The surface this binder covers is a patch of helix and loop where leucines, tyrosines and a proline lie beside several charged side chains. It belongs to a DNA-binding MarR family transcriptional regulator from Eubacteriales, and the design is an 81-residue minibinder.

Target sequence: MEQKRGELLNQVWNLQNEAYDLMCEYDAMPHRYGECMLYQAEAHMIDLIALYPGITAADLAKVLRKTPSACSQTLRKLREKGLVEQLRNTANNRQYMLRLTESGQALYRDHSAFSADCQQRTFDRMAEFTEEELALYLRVQKRINEAYADDVRRSREHFT

Starting binder: RMLTQRELINADRRVEERLIEDGVSEENLYEIKEVMLRNVEENNGKEVDVDEVVRVYSEVMNKLLGLTEEEVRRLIEEALR

All structures and effects here come from comparing computer models of the interface, not from measurement. Each mutant is judged against the baseline, the best design so far. Residues belong to the binder unless marked as the target's.

What does K33D do in helix 2, where the lysine hydrogen-bonds to the backbone of target L51 and rests against target L51 and P53?

Prediction: The mutation is expected to make little difference. Aspartate keeps only the contact with target P53, while L37 and R38 gain contacts with target D59, which may offset the loss.

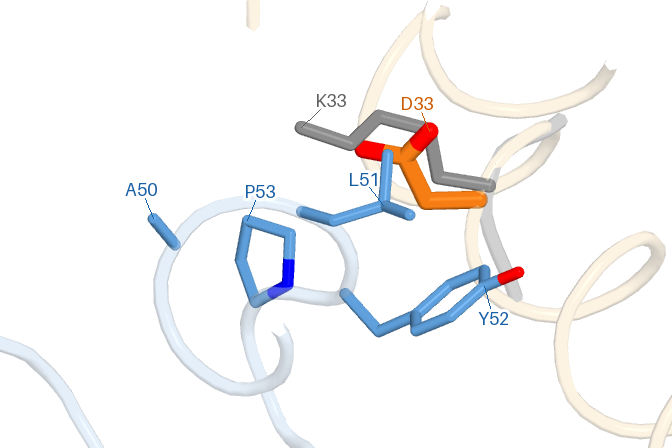
K33D is shown with the old side chain in gray, the new in orange, and target A50, L51, Y52 and P53 in blue. Dashes in these pictures mark polar contacts in a single prediction; some don't hold up in repeat predictions, and the text doesn't count them.

D12, in helix 1, hydrogen-bonds to target Y52. How does D12T fare?

Prediction: This mutant is a poorer predicted binder. It cannot be placed reliably on the target, so the cause is uncertain, but threonine may be a poor substitute for a carboxylate as the tyrosine's partner.

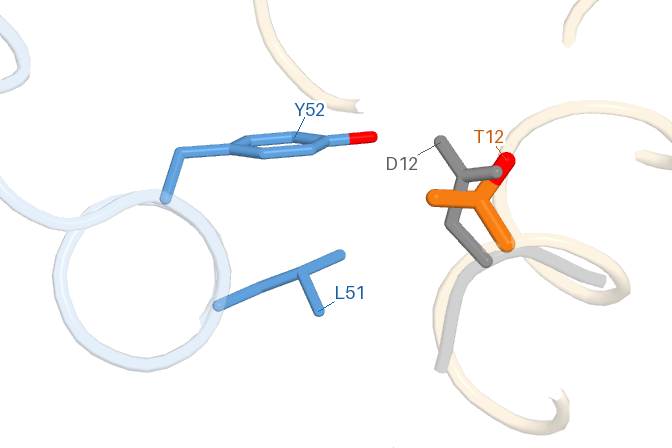
D12T is laid onto the baseline pose beside target L51 and Y52.

R13, also in helix 1, only grazes target L51 and Y108. What comes of R13K?

Prediction: The swap is predicted to be harmless, and the baseline stands. Lysine settles against target L51 and preserves the positive charge.

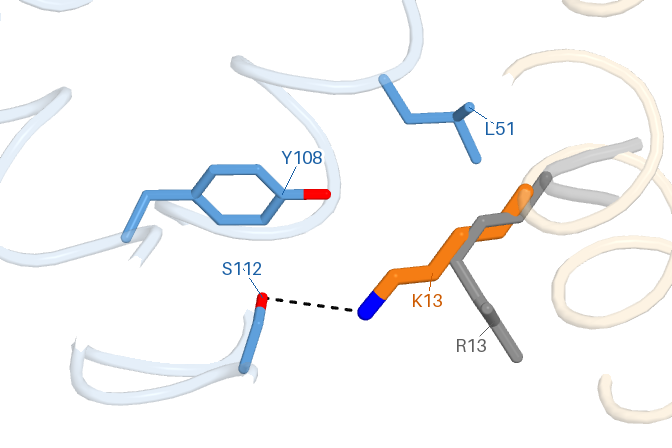
R13K appears with target L51, Y108 and S112.

What if K33Q replaces the lysine that contacts target L51 and P53?

Prediction: K33Q is expected to help, and it joins the baseline. Glutamine keeps the backbone hydrogen bond to target L51 and the contact with target P53. Elsewhere, R38 forms a salt bridge with target D59, and N44 meets target R65. The benefit may lie in shedding the positive charge while retaining a bond that aspartate cannot donate.

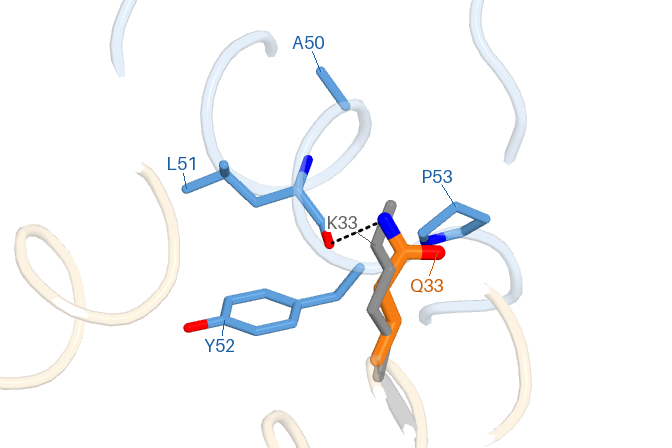
K33Q is drawn with target A50, L51, Y52 and P53.

With Q33 in place, R13 still only brushes target L51 and Y108. How does R13K compare here?

Prediction: It is expected neither to help nor to hurt, and is not kept. Lysine touches target L51 and hydrogen-bonds to target S112, while N44 leaves target R65, perhaps an even trade.

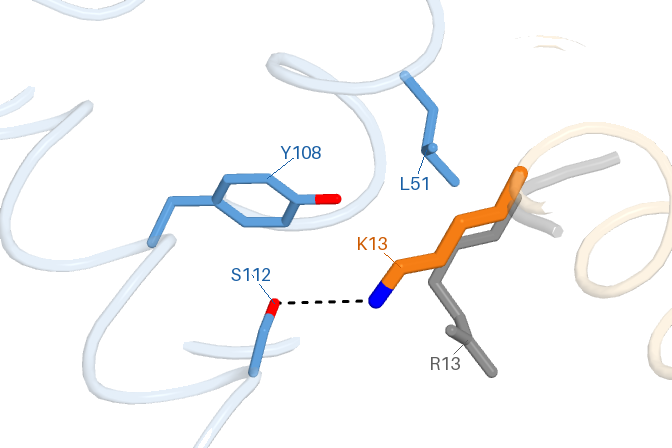
R13K sits near target L51, Y108 and S112.

What happens when R13M and R38H together replace that lightly engaged arginine and the helix 2 arginine paired with target D59?

Prediction: The pair is predicted to be very harmful. No dependable pose emerges. Losing the salt bridge could contribute, but this mutant cannot separate the two mutations.

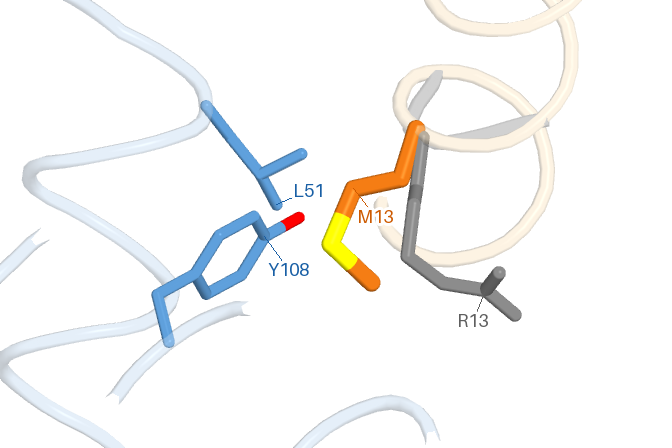
R13M is overlaid on the baseline pose near target L51 and Y108.

E16, in helix 1, lies against target L51. What follows from reversing its charge with E16K?

Prediction: The result is a far poorer predicted binder. Lysine scarcely reaches target L51, Y30 and Q33 both lose target P53, and the hydrogen bond from Q33 disappears. A positive charge here seems to unsettle the neighboring helix's hold on the target loop.

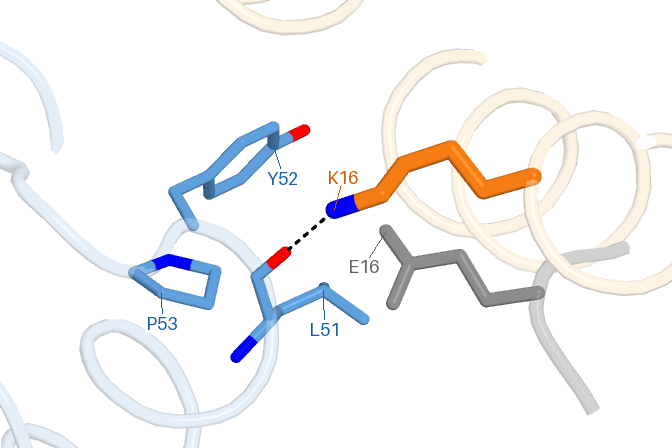
E16K is shown alongside target L51, Y52 and P53.

E41, in helix 2, touches target D59, another acidic residue. What is the effect of E41L?

Prediction: E41L is predicted to be helpful and is carried forward. Leucine still touches target D59, probably with the advantage that like charges no longer repel. The gain comes although R38 loses its salt bridge, V40 its contact with target V63, and N44 its hydrogen bond to the backbone of target K62.

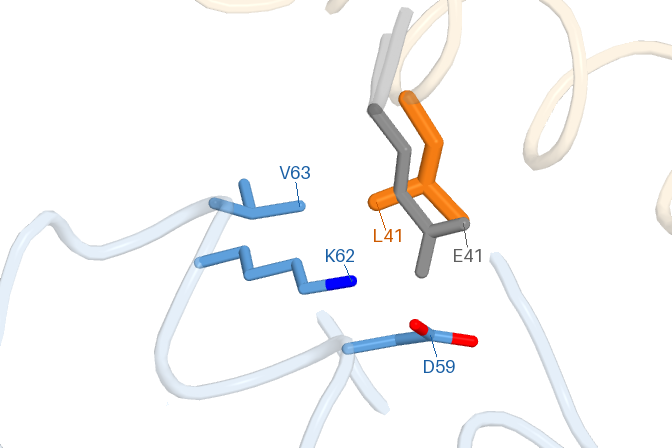
E41L appears beside target D59, K62 and V63.

E16 rests on target L51, while E34, in helix 2, has no consistent partner on the target. What do E16I and E34Q do together?

Prediction: They make a better predicted binder, and both enter the baseline. Isoleucine stays on target L51, Q34 hydrogen-bonds to the backbone of target P53, and N44 regains its bond to target K62. A nonpolar partner for leucine and a new hydrogen-bond donor are both plausible reasons, and neither can be credited alone.

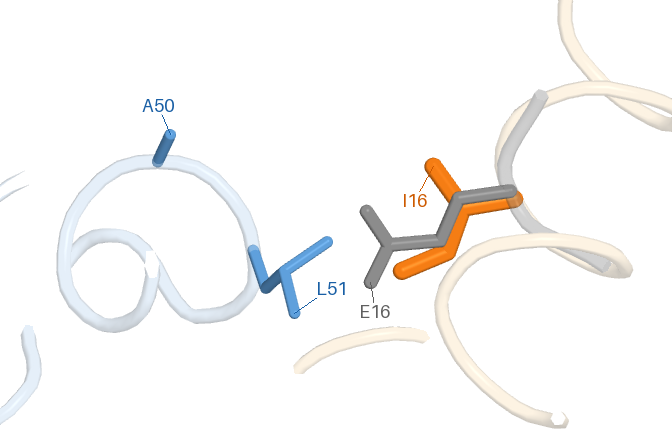
E16I is drawn with target A50 and L51.

N44, in a loop, hydrogen-bonds to the backbone of target K62. How does the design respond to N44Y?

Prediction: This mutation is expected to hurt badly. The binder adopts another pose, with the tyrosine just skimming target L51. The bulky ring probably cannot fit where the small amide does.

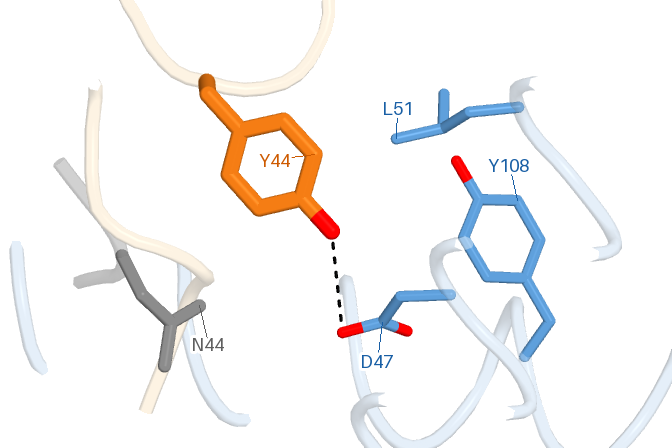
N44Y is shown near target D47, L51 and Y108, with the old binder laid onto the new pose.

R13 now leans on target L51 and hydrogen-bonds to target Y108. What does R13M do alone?

Prediction: It is predicted to be harmless, leaving the baseline as it is. Methionine keeps only the contact with target L51. Q5 bonds to the backbone of target V63 and D12 meets target L51, while N44 loses its bond. This hints that the earlier pair suffers from R38H or the combination, although the baseline has since changed.

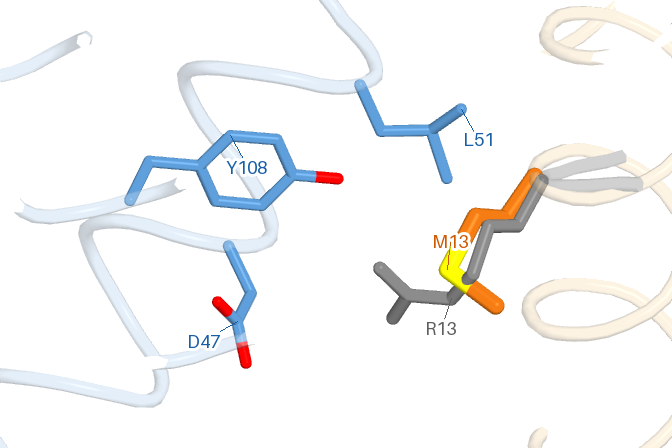
R13M appears with target D47, L51 and Y108.

What about R13V with Y30L, replacing the arginine on target L51 and Y108 and the helix 2 tyrosine on target P53?

Prediction: Together they give a much poorer predicted binder. The pose shifts, and neither new residue keeps a steady contact. The shorter side chains may lack the reach, though their separate effects are unknown.

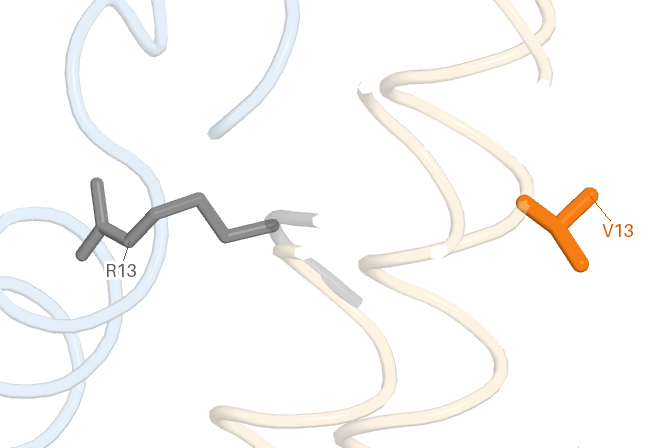
R13V is shown with the old binder laid onto the new pose and no target residue close enough to draw.

How does R13K fare on this baseline, where the arginine engages both target L51 and Y108?

Prediction: Little change is expected, so arginine stays. Lysine holds target L51 and hydrogen-bonds to target S112 instead, apparently an equivalent arrangement.

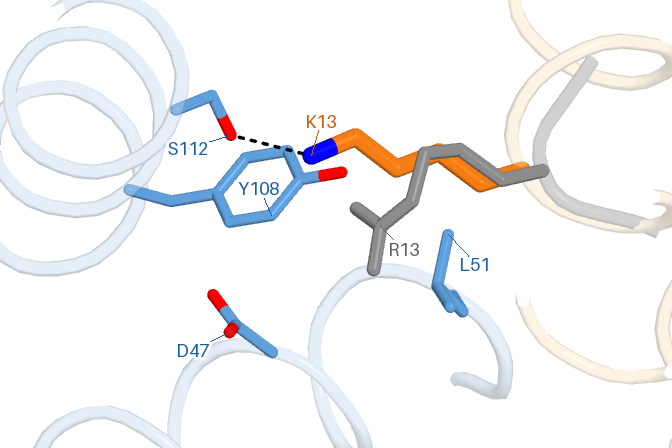
R13K is drawn among target D47, L51, Y108 and S112.

I9, in helix 1, sits against target L48. What does the larger side chain of I9W bring?

Prediction: The mutation is predicted to be harmless but is not adopted. Tryptophan spreads across target H44, L48, Y52 and V63, and D12 and V40 gain contacts too. However, I16 loses target L51, which may cancel the gains.

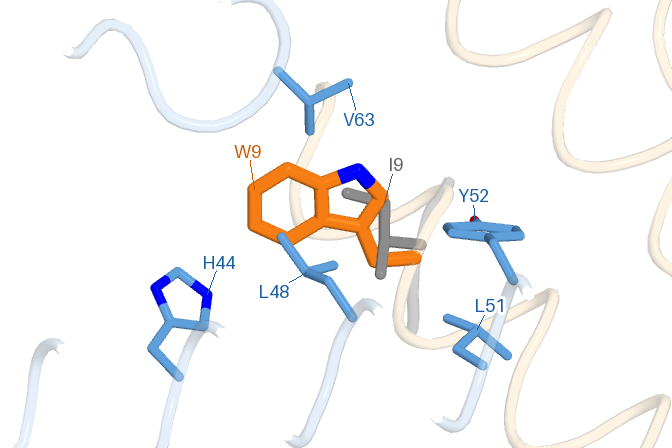
I9W appears with target H44, L48, L51, Y52 and V63.

L41 touches target D59. What does shortening it with L41V do?

Prediction: This is about as good a predicted binder as the baseline, which keeps leucine. Valine still reaches target D59, Q5 and D12 gain contacts, and N44 loses its hydrogen bond. Lack of negative charge probably matters more here than exact size.

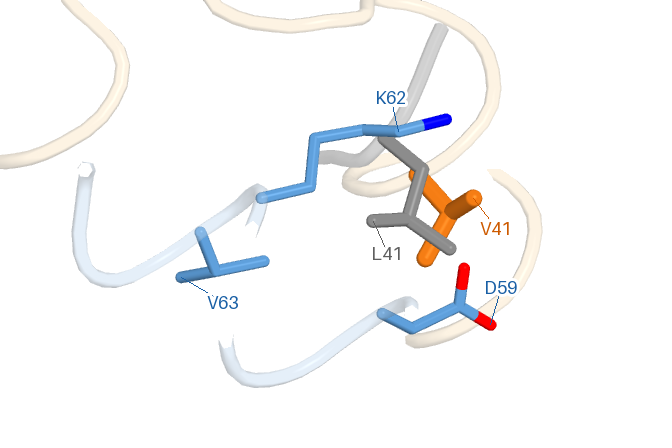
L41V is shown beside target D59, K62 and V63.

The best design overall carries E16I, K33Q, E34Q and E41L. It is a far better predicted binder than the start, with a confidently modelled interface.

Final binder: RMLTQRELINADRRVIERLIEDGVSEENLYEIQQVMLRNVLENNGKEVDVDEVVRVYSEVMNKLLGLTEEEVRRLIEEALR

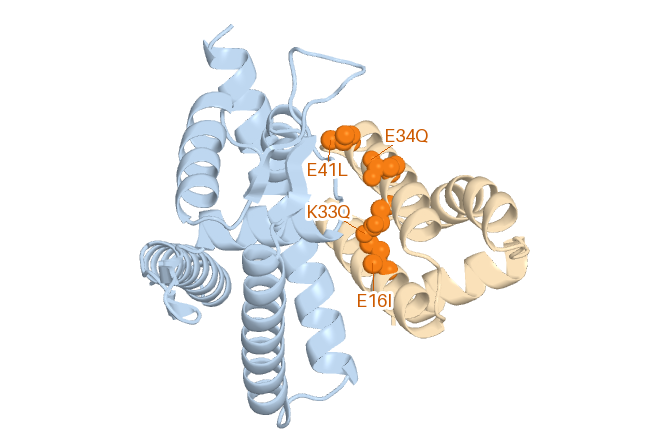
The whole final complex shows the target in pale blue and the binder in pale orange, with side chains that differ from the start as orange spheres.

The predictions favor a binder that covers target L48, L51, Y52, P53 and I55 with nonpolar or aromatic side chains, supplied by I9, I16, Y30, M36 and L37. Around these, they favor hydrogen bonds: aspartate at 12 for target Y52, and amides at 33, 34 and 44 for the target's backbone, though Q34 and I16 are supported only as a pair. Position 41, facing target D59, suits leucine or valine. Position 13 accepts the long side chains of arginine, lysine or methionine, and position 9 has room for tryptophan without benefiting from it.

They disfavor glutamate at 41, lysine at 16, threonine at 12 and tyrosine at 44, as well as R13M combined with R38H and R13V combined with Y30L.